Student: The target is a VapC9 PIN-like domain-containing protein: MPYRVILDSNFLFLVVSTKLDIFSEIENIIPGRVQFCIADLVRKELVKLSLKKSEVGRKAEFALRLVDKCDNVKIESKDFEKVDDALVRFAGKNEVIVATSDKELRHRLRDINVPVIYVRGRSRVELEGFPLKCGG
The starting antibody Fv is: VH: EVQLVESGGGLVQPGGSLRLSCAASGFPFFYRDMNWVRQAPGKGLEWVGQIENEFDGYTTHYAESVKGRFTISRDDSKNSLYLQMNSLKTEDTAVYYCARDSGSNNGLDYWGQGTTVTVSS VL: DIVMTQTPLSLSVTPGQPASISCKSSQSLVDSDGDNLLNWVLQKPGQSPQRLIYEASNRASGVPDRFSGSGSGTDFTLKISRVEAEDVGVYYCMQSLEYPTFGQGTKLEIK

Here is the predicted structure of the unmutated complex.
């Protein structure tokens, strides 16, 4: 009966940059048990980015270490589907909460009534929307 | 659960050296900045220094009172924080705590039990 | 360094009565997001310190609601609405805008 929270790559990059304690902060704002998840396609994206000799590559490598023990959720991409489109499609069919710092993705998710966790300022997370428990 | 356990305290003469350790468990240690704080007998809390995580280059910072004499290090593969104290003075006598930085500039959220350092002839 | 000044340094309170501790900083503790980066820490007799309040007014997990923090900028207050025997100890304010600095501590005792 835990709430499933899917962590996307841009949220994780902000977390690495700000040193936010995402696990504690999210657990404090969700009314119940939380299952932290990362989608296969998001993990694959992070791996590809981590190969770059750049700041984003360093962030991706560090983010992969941070989420190493999170549960995996399989989201199969359709041909030529962007990661954000796959996330919106999956979240529209499944009872999940999405953690993202991307304002466009947040609006897309909220338009289909998917609860969203985002960072407010540099120090807190906020929940927009009413979460439903997994399996409920 | 978050646990921080200091060790390595003891009696040492002025001018001597001592190395403290802090064993961490229950959280992703490699991600966290870590701090040392001390408390002289009957006195208040005094921040000693900080070491940042690997992403920020393991950068260290020290209180003026210990700069040049103390060195903070960490071994993320062992989930361990260290304090090397050299050229010890009697005013370094204190209980030394390791403390986890909360992130987001919200202070020090978990503290160990402390280890006692006594600098005396 | 940011200097933190607590008053009073010692407080003796009858059980069930309120207590109030003041903390002043030598400069504003407001960050770029408008948050006040002031923390309160309690050290009970024979124990290690524990965080009570962060961001001036947010209670840490497990802290009873009789503890409340308030204030902004340079002036902050910790209040205990009804002091209980387990509240004895030394209370420190601590800024986390920069590398931490602590107030001198306020020793709370029961009459």
């Amino acid at each position: 009966m835990p709430y499933r929270v899917i962590l996307d790559s841009n949220f994780l990059f902000l977390v690495v940059s700000t040193k936010l304690d995402i696990f504690s902060e999210i657990e404090n704002i969700i009314p119940g048990r939380v299952q932290f998840c990362i989608a296969d396609l998001v993990r694959k994206e992070l791996v590809k980015l981590s190969l770059k000799k750049s700041e984003v590559g360093r962030k991706a490598e560090f983010a992969l270490r941070l989420v190493d023990k999170c549960d995996n959720v399989k989201i199969e991409s359709k041909d030529f589907e962007k990661v954000d489109d796959a996330l919106v499609r999956f979240a529209g069919k499944n009872e999940v909460i999405v953690a993202t710092s991307d304002k466009e993705l947040r609006h897309r998710l909220r338009d289909i009534n998917v609860p969203v966790i985002y960072v407010r300022g540099r120090s807190r997370v906020e929940l927009e929307g009413f979460p439903l428990k997994c399996g409920g | 659960e978050v646990q921080l356990v200091e060790s390595g305290g003891g009696l040492v003469q002025p001018g001597g050296s001592l190395r403290l350790s802090c064993a961490a468990s229950g959280f992703p240690f490699f991600y966290r900045d870590m701090n040392w704080v001390r408390q002289a007998p009957g006195k208040g809390l005094e921040w000693v220094g900080q070491i940042e995580n690997e992403f920020d280059g393991y950068t260290t910072h020290y209180a003026e009172s210990v700069k040049g004499r103390f060195t903070i290090s960490r071994d993320d593969s062992k989930n361990s924080l260290y304090l090397q104290m050299n050229s010890l003075k009697t005013e370094d006598t204190a209980v030394y705590y390791c403390a986890r930085d909360s992130g987001s500039n919200n202070g020090l959220d978990y503290w160990g039990q402390g280890t006692t350092v006594t600098v005396s002839s | 360094d940011i200097v933190m000044t607590q008053t009073p340094l010692s407080l003796s309170v009858t059980p069930g009565q309120p207590a109030s501790i003041s903390c002043k900083s030598s400069q504003s503790l407001v960050d770029s997001d408008g948050d006040n980066l002031l923390n309160w820490v309690l050290q009970k007799p024979g124990q290690s310190p524990q965080r009570l309040i962060y961001e001036a007014s947010n209670r840490a997990s497990g802290v009873p609601d009789r503890f409340s923090g308030s204030g902004s900028g340079t002036d902050f207050t910790l209040k205990i609405s009804r002091v209980e025997a387990e509240d004895v100890g030394v209370y420190y304010c601590m800024q986390s805008l920069e590398y931490p600095t602590f107030g001198q501590g306020t020793k709370l005792e029961i009459k």

Tutor: Every structure and binding outcome here is a computational prediction, not a measurement.

Student: Numbering each chain sequentially, with H: for heavy, L: for light and no prefix for the target, what does H:S104L do?

Tutor: It ranks worse than the start. The serine in CDR-H3 rests against S123 on a target strand. With leucine the antibody cannot be placed reliably, so a poor fit for the larger side chain is only an inference.

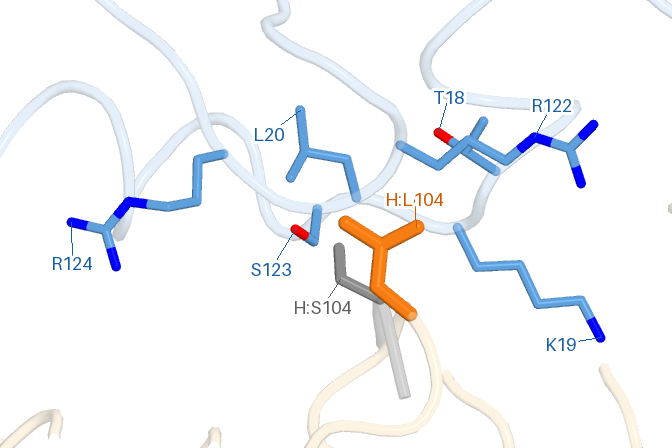
H:S104L laid onto the starting pose, with the old side chain gray, the new one orange and target residues, including T18, R122 and S123, blue. Throughout, dashed lines are the polar contacts of just the one model drawn; the text follows the consensus of the predictions, so the two can differ.

Student: What about H:D33N+H:N106V?

Tutor: Predicted binding is reduced relative to the start. H:D33 in CDR-H1 forms a salt bridge with K19, while H:N106 in CDR-H3 only grazes S123. Neutral asparagine cannot keep that charge pair, which may matter, but the new pose is uncertain and either mutation could be responsible.

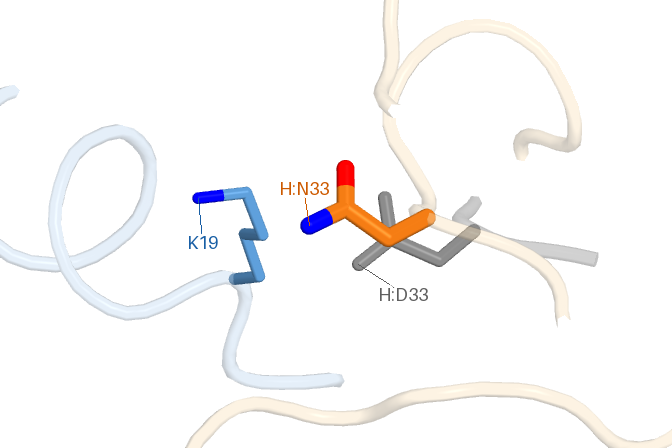
H:D33N beside target K19.

Student: And H:Y31V+H:F55A?

Tutor: This design scores below the start. H:Y31 in CDR-H1 hydrogen-bonds to the backbone of V15 and L20 and nestles among those residues, K19, F62 and L66. H:F55 in CDR-H2 lies against V16, R58, K59 and F62. Shrinking both plausibly leaves nonpolar surface uncovered, though no dependable pose confirms it.

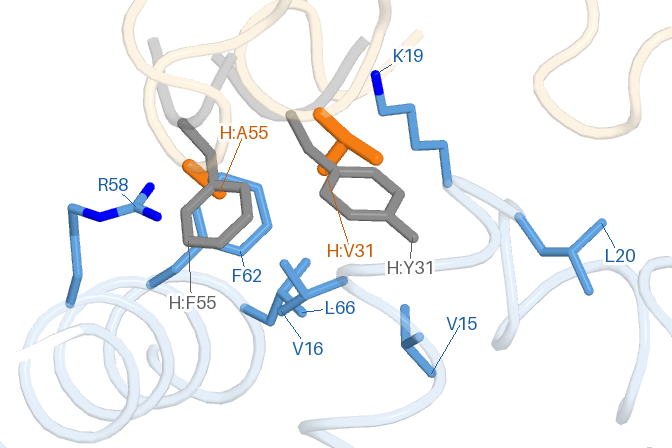
H:Y31V+H:F55A with target V15, V16, L20, R58, F62 and L66.

Student: How does H:Y31E+H:S104L fare?

Tutor: It ranks worse than the start, with no clear binding arrangement. Glutamate would bring a charge into the tyrosine's largely nonpolar surroundings. However, the leucine next to S123 is already unfavorable alone, so the glutamate's share is unknown.

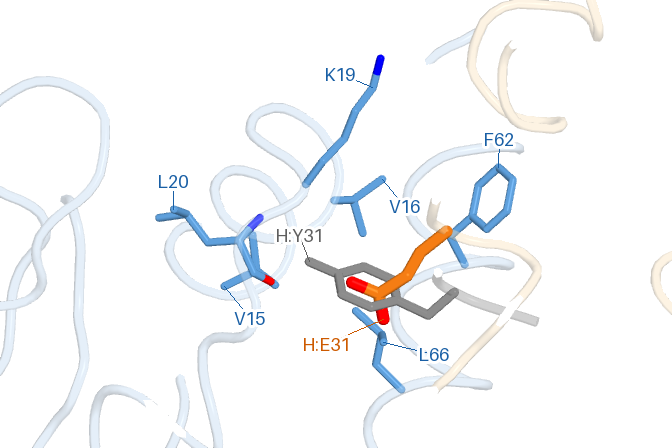
H:Y31E with target V15, K19, L20, F62 and L66.

Student: What happens with H:S104W+L:D33Y?

Tutor: Predicted binding is reduced against the start. Originally H:S104 touches S123, and L:D33 in CDR-L1 contacts G121 and hydrogen-bonds to the R122 backbone. Bulky aromatics might crowd this stretch of the target, but the modelled complex is too uncertain to show their contacts.

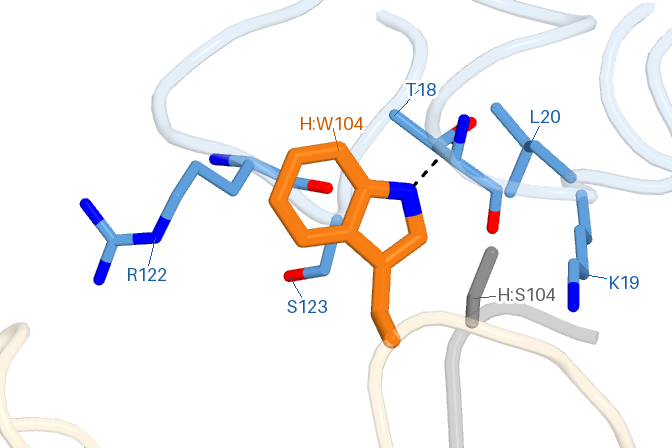
H:S104W with target T18, K19, L20, R122 and S123.

Student: And H:Y31K alone?

Tutor: It scores below the start, which remains the running best. No reliable pose emerges, but this design does isolate the tyrosine. A flexible, charged lysine presumably cannot reproduce the combination of a flat ring against F62 and L66 and hydrogen bonds to the target backbone.

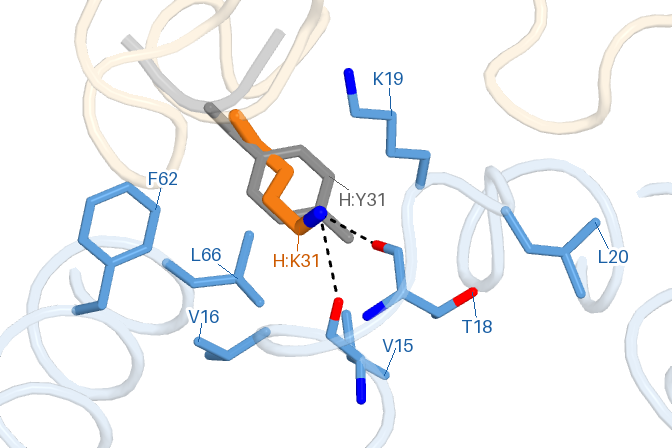
H:Y31K with target V15, K19, L20, F62 and L66.

Student: What does H:F55L do?

Tutor: It ranks far better and becomes the running best. Leucine keeps the contacts with V16, R58, K59 and F62, along with the backbone hydrogen bond to R58. Elsewhere, H:Y31 shifts its packing from V15 to V16, and L:D31 gains a salt bridge with R122. Since the partners of position H:55 stay the same, the contacts do not fully explain the gain. A smaller side chain that is still hydrophobic may simply sit more comfortably against these helices.

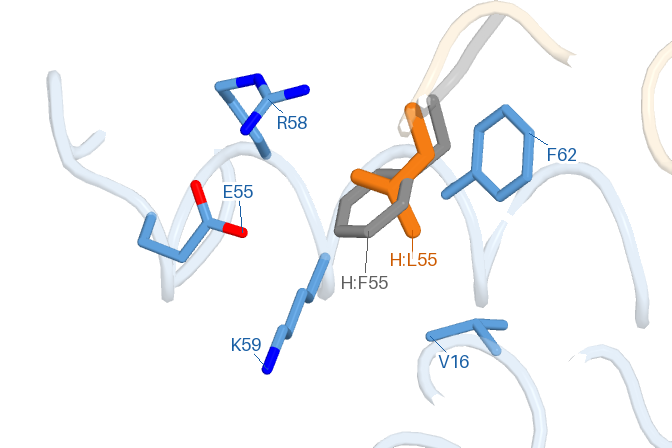
H:F55L with target V16, R58, K59 and F62.

Student: Keeping that leucine, what about H:R32F+H:N106G?

Tutor: Predicted binding is greatly improved, and both mutations join the running best. In CDR-H1, phenylalanine gives up the arginine's salt bridge with D21 but still lies against it. In CDR-H3, the asparagine only brushes R122 and S123, and glycine makes no lasting contact.

Nearby, H:S104 leaves S123, settles against T18 with a backbone-to-backbone hydrogen bond, and also bonds to the R122 backbone. H:D109 no longer sits near the like-charged D21, although the L:D31 salt bridge is lost. Glycine's flexibility may let the loop reseat, but the two mutations arrive together, so neither takes sole credit.

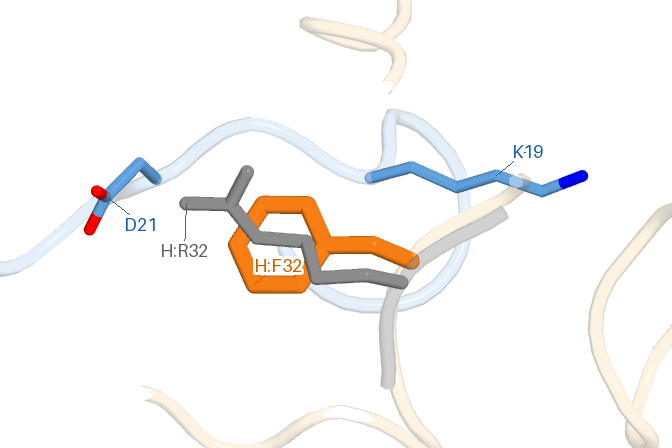
H:R32F with target K19 and D21.

Student: From there, how does H:G103Q do?

Tutor: It scores far below the running best. This CDR-H3 glycine only skims T18 and K19. Glutamine leans on K19 and H:N105 gains a hydrogen bond to E25, but H:S104 slips back toward S123, losing its hold on T18 and the R122 backbone. The loop's favored shape probably depends on glycine here.

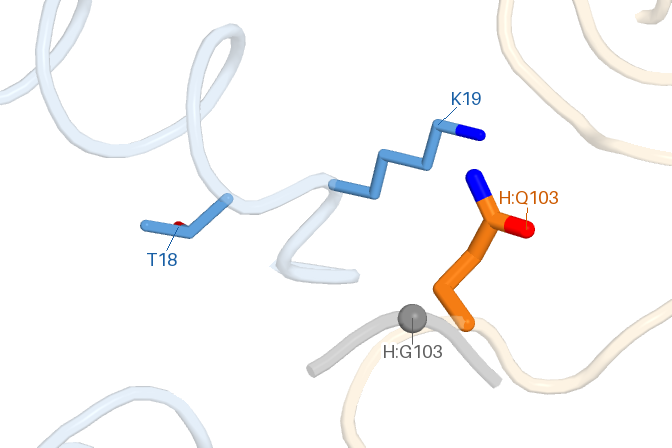
H:G103Q with target T18 and K19.

Student: What about H:L55I?

Tutor: That ranks far worse than the running best. Isoleucine retains R58 and F62 as neighbors but loses V16, K59 and the backbone hydrogen bond to R58. It is the same size as leucine but branches closer to the backbone, which suggests that this site selects for shape as well as hydrophobicity.

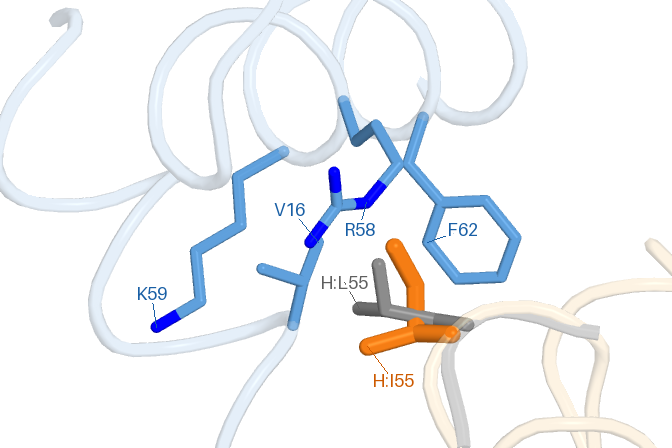
H:L55I with target V16, R58, K59 and F62.

Student: And H:S102Y?

Tutor: Predicted binding is sharply reduced from the running best. The CDR-H3 serine hardly reaches K19 and L20, whereas tyrosine contacts L20, D21 and E25, with hydrogen bonds to E25 and the D21 backbone. Meanwhile, H:S104 loses its packing against T18, and H:N105 against L20. The ring seems to win its contacts by displacing more useful ones.

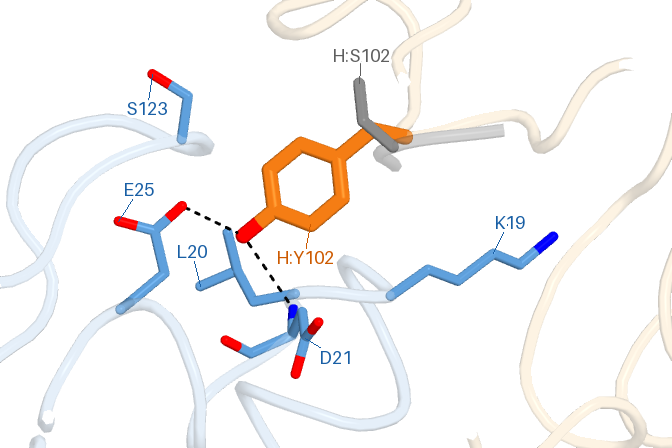
H:S102Y with target L20, D21 and E25.

Student: How does H:R100Y compare?

Tutor: It ranks far worse than the running best. This CDR-H3 arginine lies against D21 and forms a salt bridge with it, while tyrosine has no consistent target contact. H:S102 picks up a backbone hydrogen bond with D21, but H:S104 lets go of T18, and H:N105 of L20. With phenylalanine at H:32, D21 probably relies on H:R100 for a countercharge.

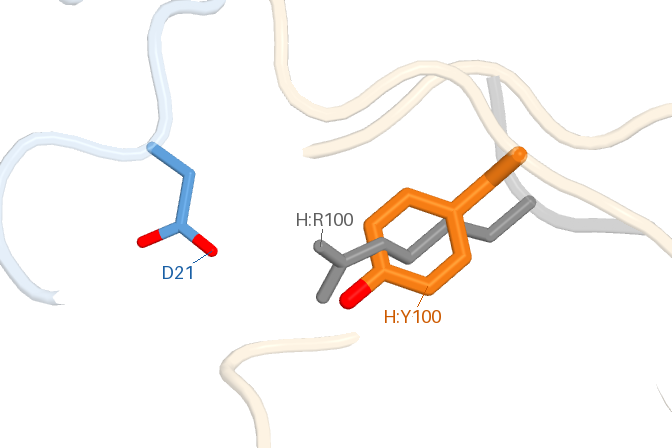
H:R100Y beside target D21.

Student: What does H:Y31E do by itself in this background?

Tutor: The design scores below the running best. Glutamate still touches K19 and L66, but loses the hydrogen bonds to the V15 and L20 backbone and the packing with V16, L20 and F62. Together with the lysine result, this suggests that neither charge substitutes for the tyrosine's ring and hydroxyl.

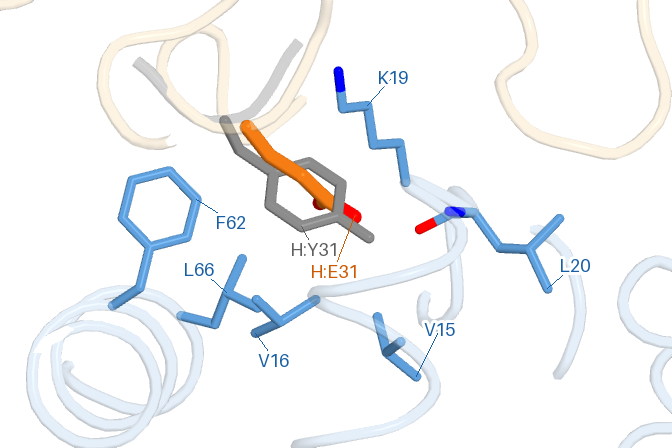
H:Y31E with target V15, V16, K19, L20, F62 and L66.

Student: And H:N53E+H:E54V?

Tutor: Predicted binding is greatly reduced. In the running best, these CDR-H2 residues meet a target helix, with H:N53 against F62 and H:E54 salt-bridged to R65. The mutations would put a charge beside the aromatic ring and remove the arginine's partner. Either could hurt, and there is no trustworthy pose to examine.

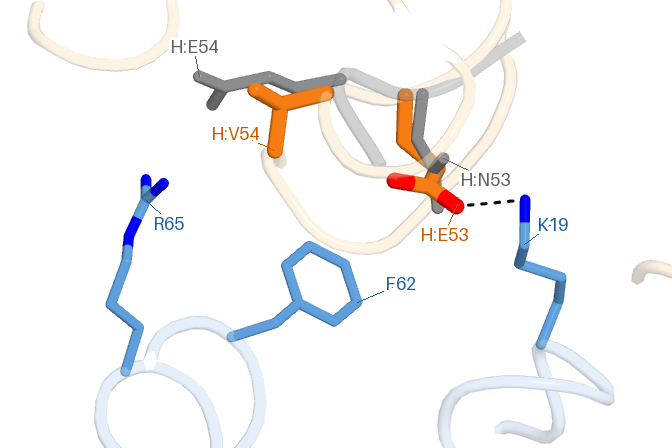
H:N53E+H:E54V with target K19, F62 and R65.

Student: What happens with H:F32Q?

Tutor: It scores far below the running best. Phenylalanine rests against D21, whereas glutamine makes only glancing contact with K19 and D21. So the residue at H:32 matters even with H:G106 present, perhaps because a rigid ring fills space that a flexible polar chain does not.

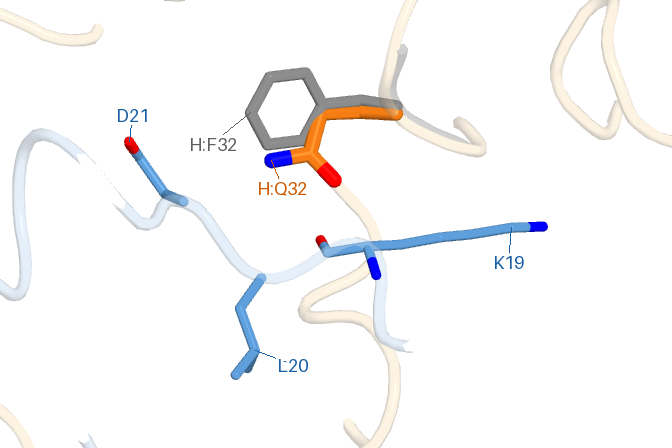
H:F32Q with target K19, L20 and D21.

Student: What about L:A60D?

Tutor: It ranks worse than the running best. Neither alanine nor aspartate at this CDR-L2 position stays in touch with the target, so the contacts do not explain the result.

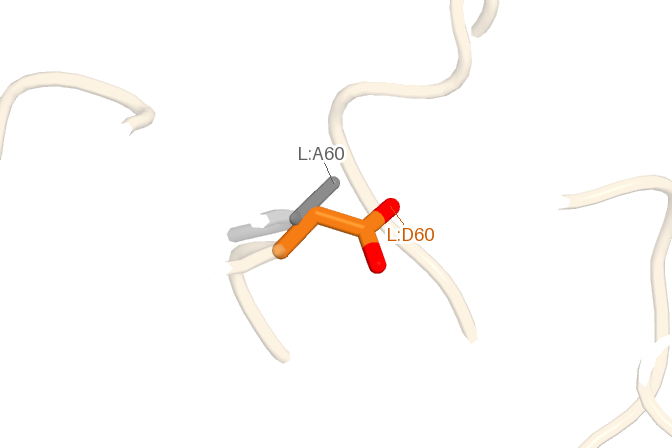
Close-up of L:A60D, with no target residue near enough to be drawn.

Student: And H:S104H?

Tutor: Predicted binding is reduced compared with the running best. Histidine touches and hydrogen-bonds to R122, but lacks the serine's contact with T18 and its bonds to the T18 and R122 backbones. H:N105 trades packing against L20 for a hydrogen bond to S123, and H:D109 again approaches D21. A small residue seems better able to fit between T18 and R122.

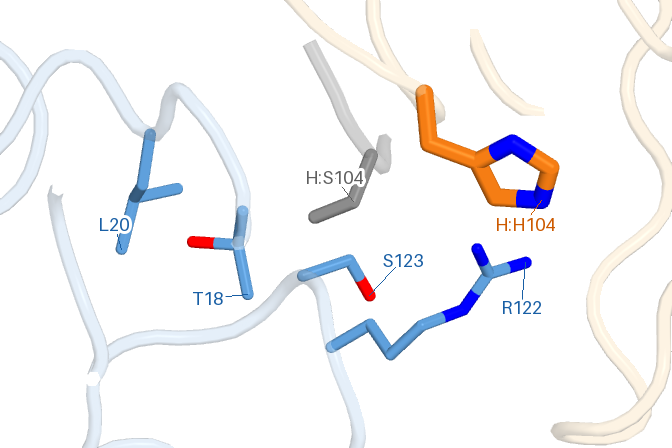
H:S104H with target T18, L20, R122 and S123.

Student: Which design is best overall?

Tutor: The one carrying H:R32F+H:F55L+H:N106G, which ranks far better than the start and has a confidently predicted interface: VH: EVQLVESGGGLVQPGGSLRLSCAASGFPFFYFDMNWVRQAPGKGLEWVGQIENELDGYTTHYAESVKGRFTISRDDSKNSLYLQMNSLKTEDTAVYYCARDSGSNGGLDYWGQGTTVTVSS VL: DIVMTQTPLSLSVTPGQPASISCKSSQSLVDSDGDNLLNWVLQKPGQSPQRLIYEASNRASGVPDRFSGSGSGTDFTLKISRVEAEDVGVYYCMQSLEYPTFGQGTKLEIK

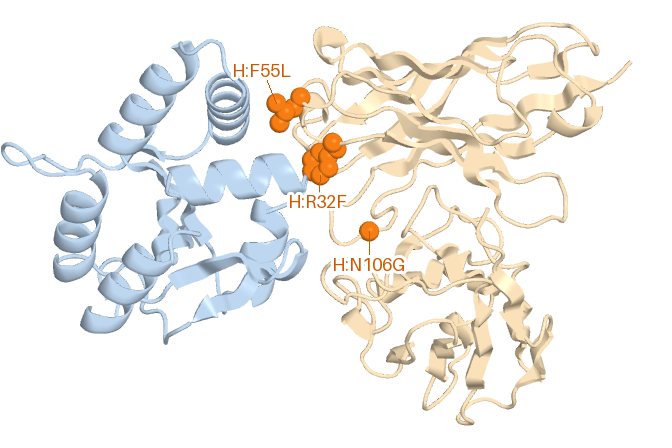
The whole final complex, with the target pale blue, the binder pale orange and the side chains that differ from the start as orange spheres.

Student: What does this target want from a binder?

Tutor: The predictions favor well-shaped hydrophobic cover for V16, L20, F62 and L66. That means tyrosine at H:31, which also hydrogen-bonds to the target backbone, and leucine rather than phenylalanine or isoleucine at H:55, with H:P28 and H:F30 alongside.

Around that patch, they favor complementary charges: H:D33 and H:D56 for K19, H:E54 for R65, and H:R100 for D21, with the ring of H:F32 also against D21. Of those charged residues, only H:R100 is tested alone.

In CDR-H3, they favor small residues, namely H:S102, H:G103, H:S104 and H:G106, which appear to let the loop reach the backbones of T18 and R122. They argue against charge at H:31, loss of the H:R100 salt bridge and bulk at H:102 to H:104, even when a larger side chain adds contacts of its own.